Student: The target is a CUB domain-containing protein, possibly just one domain of it, with this sequence: MSVFSIGSEFCFRNFTSPSGVIESPGFPDKYPHNLECSYIIITPPHMDVTLTFLTFDLENDPLLSGEGDCKYDWLDVWDGLPQVGPLIGRYCGTKIPPEIKSSSGLLSLSFHTDMAVAKDGFSARYNMTHKEVSDSK

The starting design is a 94-residue minibinder: MISKKELKRFKKVFPILSKYEEKLKNGEDLSEEEVAEVIKELAKNPAVLAMMVPAEHRIEIIELIGEVFNSKSPEAVKEFIKRFFKMIEEKEKQ

The two are predicted to dock like this:
Amino acid sequence: MSVFSIGSEFCFRNFTSPSGVIESPGFPDKYPHNLECSYIIITPPHMDVTLTFLTFDLENDPLLSGEGDCKYDWLDVWDGLPQVGPLIGRYCGTKIPPEIKSSSGLLSLSFHTDMAVAKDGFSARYNMTHKEVSDSK
Amino acid sequence: MISKKELKRFKKVFPILSKYEEKLKNGEDLSEEEVAEVIKELAKNPAVLAMMVPAEHRIEIIELIGEVFNSKSPEAVKEFIKRFFKMIEEKEKQ
């Protein structure tokens, strides 16, 4: 019975800086198997956050699209906290996910890997910007 | 205020946290094995814990969870449990 619980690794990171880079564990080397990682970007109330993927290579069945149709490894992006806020998208494969914007104060990534072949993973940059732009001079 | 329905749901999802909160209330300490159990449970759904506290405490809970994973120390785990349940208790009294 305890044999079936062996192998999962967990990580949790939060990000409060105005900008930063989020990378899969081991980047730029291949990511570990059996991961469950959460990345929480905490955004001040008067700011928006933009997430831009620089690289992206997660294992998937070559016959699947890799957008919401992921079989082995995936990265979920949530507008809010994982499993709580709306899911913006589930990504895998080699197609770089689109740029993601959020105004809700929290933007989260959940990274899942299985026991199968690992790939180079991902790297993404986030930047916070003010929600309102004054036109007055 | 946390409802009785929310508390029952919490104990279903986070049984280890509930168990060791009771133990700490009784003045008992946690063994290394028990600390490891808490860390493993936190890793499953850390974000859900943040949603259970009043919104003004949410960032503090996220930071405490981060410290637990960064240090993996008994002190960080005990501090998280004590602060988390205190925040839930404060919400209930509103």
């Amino acid at each position: 019975m305890s044999v079936f619980s062996i192998g999962s690794e967990f990580c949790f990171r939060n990000f409060t800086s105005p900008s930063g880079v989020i990378e899969s564990p081991g980047f730029p080397d291949k990511y570990p198997h059996n991961l469950e990682c959460s990345y929480i970007i905490i955004t001040p109330p008067h700011m928006d956050v933009t997430l831009t993927f620089l690289t992206f290579d997660l294992e998937n069945d070559p016959l699947l699209s890799g957008e919401g149709d992921c079989k082995y490894d995936w990265l979920d992006v949530w507008d809010g906290l994982p499993q709580v806020g709306p899911l913006i998208g589930r990504y895998c494969g080699t197609k770089i996910p689109p740029e993601i914007k959020s105004s809700s104060g929290l933007l989260s990534l959940s990274f899942h890997t299985d026991m199968a072949v690992a790939k180079d993973g991902f790297s993404a940059r986030y930047n916070m910007t003010h929600k309102e732009v004054s036109d007055s001079k | 205020m946390i409802s009785k329905k929310e508390l029952k749901r919490f104990k279903k999802v986070f049984p280890i946290l509930s168990k060791y909160e009771e133990k700490l209330k009784n003045g008992e300490d946690l063994s290394e094995e028990e600390v490891a159990e808490v860390i493993k449970e936190l890793a499953k759904n850390p974000a859900v814990l943040a949603m259970m506290v009043p919104a003004e405490h949410r960032i503090e809970i996220i930071e405490l969870i981060g410290e637990v994973f960064n240090s993996k120390s008994p002190e960080a785990v005990k501090e998280f449990i004590k602060r988390f349940f205190k925040m839930i208790e404060e919400k209930e009294k509103q």

How does it sit on the target?

Tutor: It lays its second and third helices against a largely hydrophobic patch. From helix 2, A43 meets the target's strand residue F10, P46 meets F12, and A47 and M51 rest on the loop carrying L81, P82 and V84. From helix 3, I59 touches the target's I42, while I62, I65 and F69 gather around F12. I62 also reaches I42 and N14, and its backbone forms a hydrogen bond with N14. These structures are computed, and every change in binding we discuss is a prediction rather than a measurement.

Student: What happens with N45H and I62W together?

Tutor: The modelled interface deteriorates, and the variant has no reliable placement on the target. Originally N45 only grazes the target's Q83, whereas I62 lies among F12, N14 and I42. Tryptophan may be too bulky there, but with both residues changed and no trustworthy new contacts, neither can be blamed alone. The starting design remains the running best.

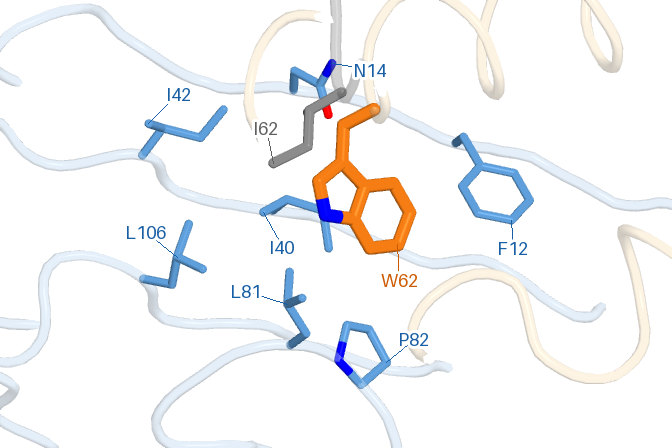
I62W is shown near the target's F12, N14, I40 and I42, with the old side chain in gray, the new one in orange and target residues in blue. In every panel, a dashed line is a polar contact in that particular model; the text counts only contacts that most of the models share.

Student: What about A43L with I59A?

Tutor: This pair makes the modelled interface deteriorate, again leaving the binder's position uncertain. One substitution adds bulk against the target's F10, and the other shortens the side chain that reached its I42. Crowding or lost hydrophobic contact could each be responsible. Neither substitution is kept.

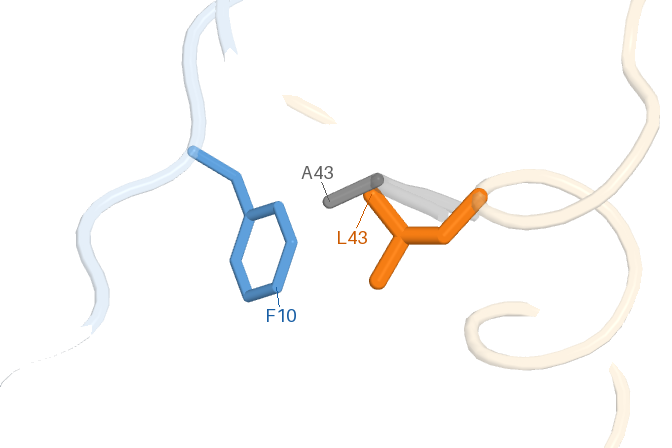
A43L is shown beside the target's F10.

Student: And M51L, in helix 2?

Tutor: The modelled interface is essentially unchanged. Methionine touches the target's L81 and V84, while the shorter, branched leucine keeps only V84. The contact from this position to L81 therefore seems dispensable. M51 stays.

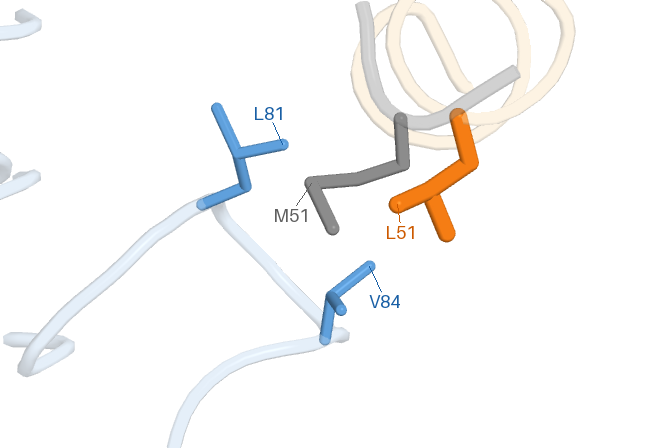
M51L is shown with the target's L81 and V84.

Student: How does P46V fare?

Tutor: The modelled interface improves greatly. Valine lies against the target's F12, as proline did. Nearby, the binder's A50 gains contact with L81, while M51 loses L81 and I62 loses F12. Those exchanges hardly explain so large a gain. Valine restores the backbone NH that proline lacks and offers a different hydrophobic shape, so it may let helix 2 seat better. This variant becomes the running best.

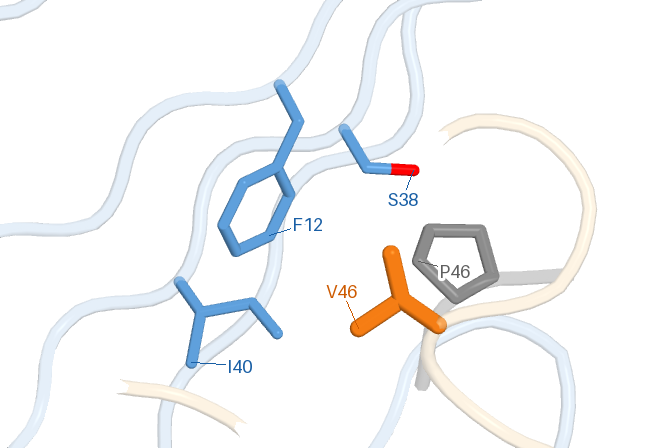
P46V is shown with the target's F12, S38 and I40.

Student: What does A43L do by itself on that background?

Tutor: It causes a large deterioration in the modelled interface. Alanine touches just the target's F10, and leucine extends to C11 and F12 as well. Touching more residues need not mean fitting better: the helix probably runs so close to this strand that a larger side chain disturbs its seating. A43 is retained.

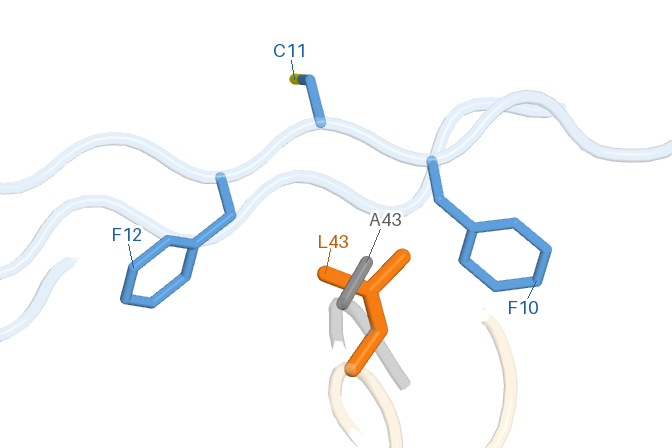
A43L is shown against the target's F10, C11 and F12.

Student: And A50V, further along the same helix?

Tutor: The modelled interface holds about level. Either residue touches the target's L81, so the extra methyl groups find no new partner. The backbone hydrogen bond from the binder's I62 to N14 disappears, with little apparent net cost. The running best keeps A50.

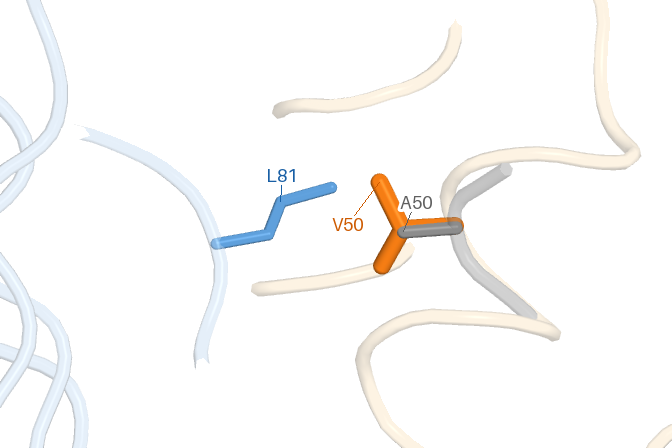
A50V is shown next to the target's L81.

Student: What comes of A36K with A47G?

Tutor: Together they improve the modelled interface. Position 36 has no consistent target contact as either residue in this comparison. A47 rests on the target's L81 and P82, whereas glycine only brushes those and V84. Meanwhile the binder's V46 gains P82, and I62 lies against N14 without its backbone hydrogen bond. Removing a methyl group might let the target's loop settle closer to V46, though the credit cannot be divided between the substitutions. Both enter the running best.

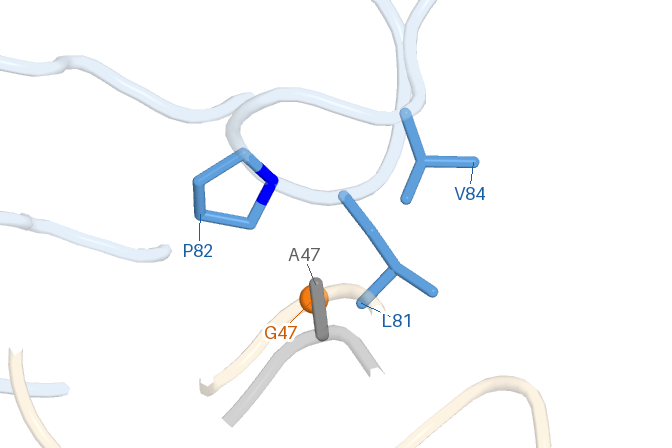
A47G is shown beside the target's L81, P82 and V84.

Student: What about R58S and F69L, both in helix 3?

Tutor: Here the modelled interface deteriorates sharply. R58 skims the target's L81, and serine makes no lasting contact. F69 lies against C11 and F12, while leucine keeps only F12. The binder's I62 also loses N14 and I40, and I65 loses F12, suggesting that helix 3 loosens more widely. The missing aromatic ring is a plausible cause, but so is the missing arginine. Both original residues stay.

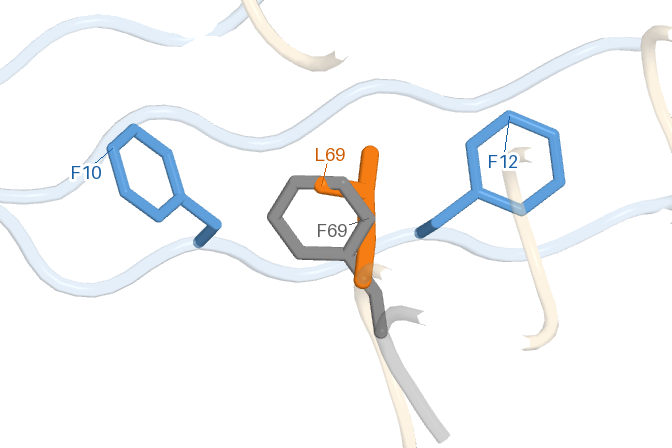
F69L is shown with the target's F10 and F12, with the old binder laid onto the new pose.

Student: How does K44G turn out?

Tutor: The modelled interface deteriorates. Lysine lies against the target's F10, probably using the hydrocarbon part of its side chain, while glycine merely brushes Q83. Contacts from the binder's E6 to V84 and from V46 to P82 also go. Glycine removes packing surface and may weaken the helix, so K44 stays.

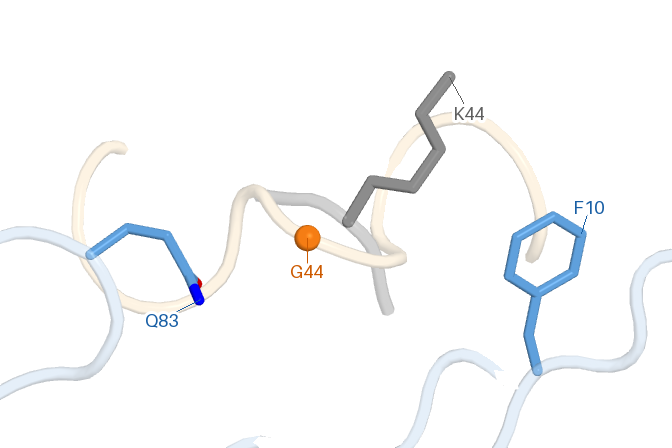
K44G is shown with the target's F10 and Q83.

Student: And K36R?

Tutor: There is no appreciable change in the modelled interface. Both side chains are long and positively charged, and neither holds a persistent target contact in this comparison. The running best keeps lysine.

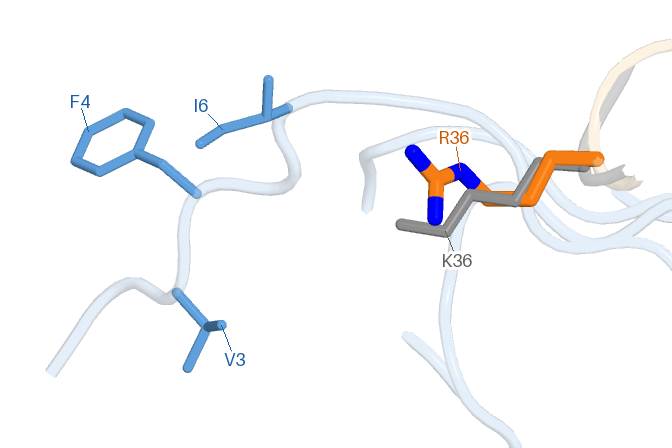
K36R is shown near the target's V3, F4 and I6.

Student: What does K40Y do?

Tutor: The modelled interface deteriorates severely. Lysine lies against the target's F10. Tyrosine keeps that contact and adds F4, but over in helix 3, I62 loses N14. A rigid ring may shift the binder where flexible lysine can adapt, although the contacts alone do not account for the size of the loss. K40 is retained.

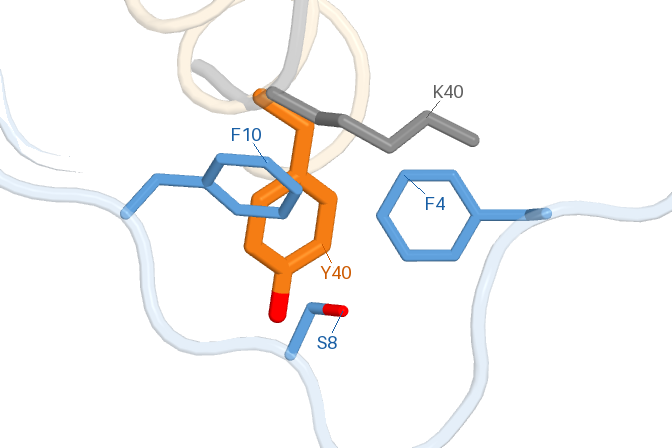
K40Y is shown with the target's F4, S8 and F10.

Student: What about K72R, in the loop after helix 3?

Tutor: With arginine there, the modelled interface improves. Lysine has no stable partner on the target, but arginine forms hydrogen bonds to the backbone of I6, G7 and F10. The binder's I62 also regains F12. The charge is the same, so the likely advantage is arginine's flat guanidinium group, which can donate hydrogen bonds to several backbone carbonyls at once. R72 joins the running best.

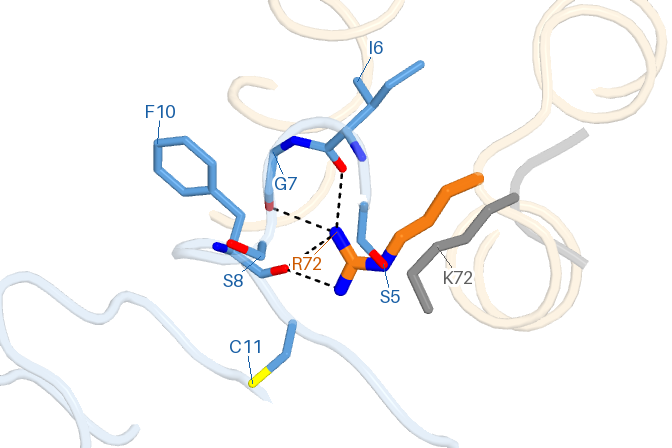
K72R is shown with the target's I6, G7 and F10 and their neighbors.

Student: And E34D, in helix 2?

Tutor: The modelled interface stays much as it was. Neither acidic side chain engages the target consistently, so shortening it has little to disturb. The binder's I62 loses F12 without an evident penalty. E34 stays.

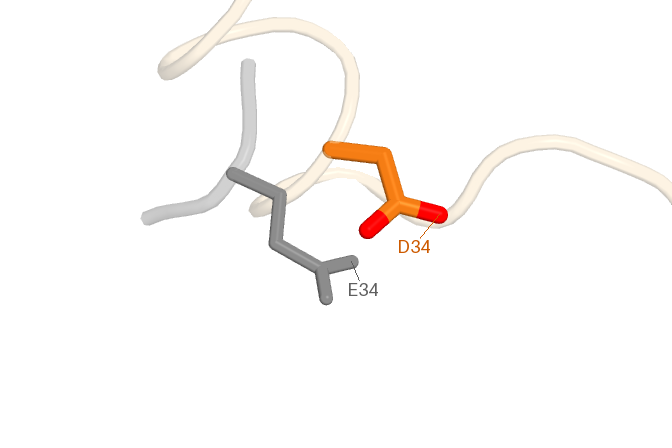
E34D is shown, with no target residue close enough to be drawn.

Student: How does M51F compare?

Tutor: It leaves the modelled interface about the same. Methionine now touches only the target's V84, and phenylalanine adds L81. Taken with M51L, this suggests a position that accepts various hydrophobic shapes and gains little from reaching L81. Methionine is kept.

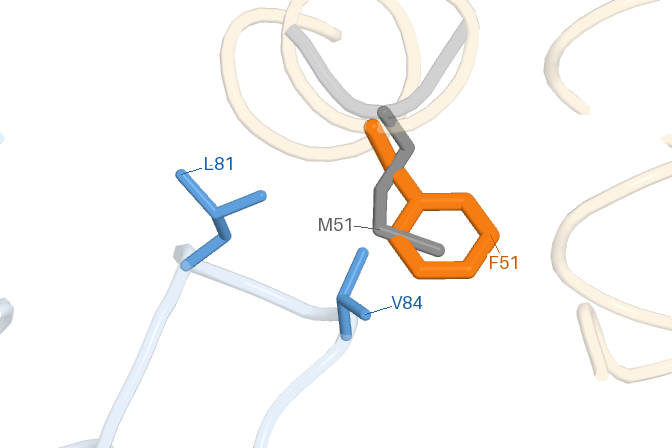
M51F is shown beside the target's L81 and V84.

Student: What happens with A43H?

Tutor: The modelled interface deteriorates. Histidine keeps alanine's contact with the target's F10, adds E36, and forms hydrogen bonds to S38 and the backbone of C11 and E36. The binder's I62 gains L81 and L106, but E6, R9 and V46 lose their respective contacts with V84, Q83 and P82. As with leucine, extra bulk seems to alter the seating, here drawing the binder off the target's loop. A43 stays.

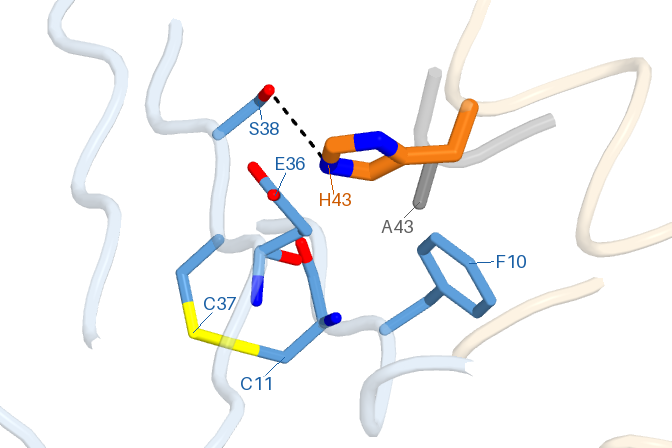
A43H is shown with the target's F10, C11, E36 and S38.

Student: And R58S with F69Y?

Tutor: The deterioration in the modelled interface is large. Serine again gives up arginine's faint contact with the target's L81. Tyrosine keeps C11 and F12 but loses the contact phenylalanine has with F10, while the binder's I62 trades N14 for L106. The added hydroxyl may suit this hydrophobic spot poorly. However, both variants at position 69 include R58S, which could explain both losses. Neither substitution is carried forward.

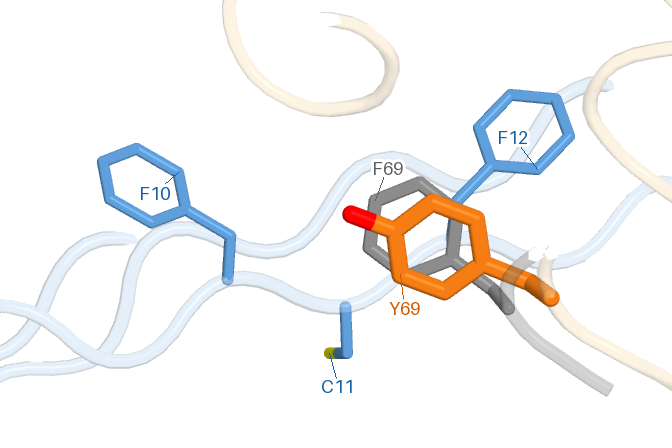
F69Y is shown against the target's F10, C11 and F12.

Student: Which design is best overall?

Tutor: The one carrying A36K, P46V, A47G and K72R: MISKKELKRFKKVFPILSKYEEKLKNGEDLSEEEVKEVIKELAKNVGVLAMMVPAEHRIEIIELIGEVFNSRSPEAVKEFIKRFFKMIEEKEKQ

Its modelled interface is greatly improved over the start and is predicted with confidence. In this final structure, the binder's E32, V35, K36 and I39 meet the target's I6. K36 also touches G7 and forms a salt bridge with E9, though those contacts are not steady in the earlier comparisons.

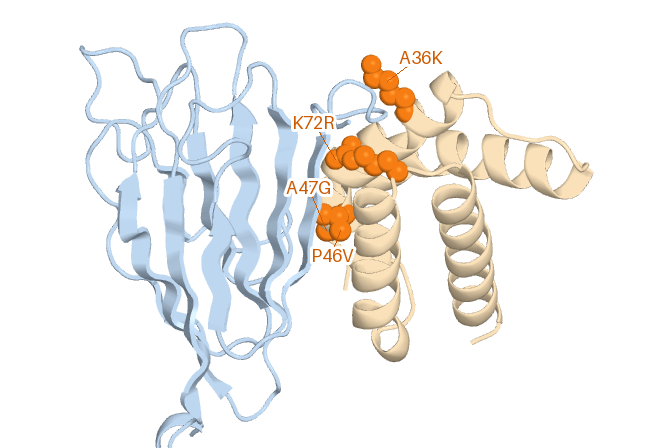
The whole final complex is shown with the target in pale blue, the binder in pale orange and the side chains that differ from the start as orange spheres.

Student: So what does this target want from a binder?

Tutor: The predictions favor close hydrophobic packing around the target's F10 and F12, with support on either side. On the binder, that means a small alanine at 43, valine rather than proline at 46, and flexible lysines at 40 and 44. Helix 3 supplies I59, I62, I65 and F69, although their individual contributions are not isolated. Arginine at 72 is favored, apparently for its hydrogen bonds to the target's exposed backbone around I6 to F10.

Facing the target's L81 to V84 loop, the predictions favor glycine at 47, tested only together with K36, and tolerate different hydrophobic residues at 50 and 51. They disfavor leucine or histidine at 43, tyrosine at 40, glycine at 44, and replacing R58 and F69 together. Extra contacts from a bulkier side chain are no guarantee of better predicted binding, so check how the rest of the binder sits.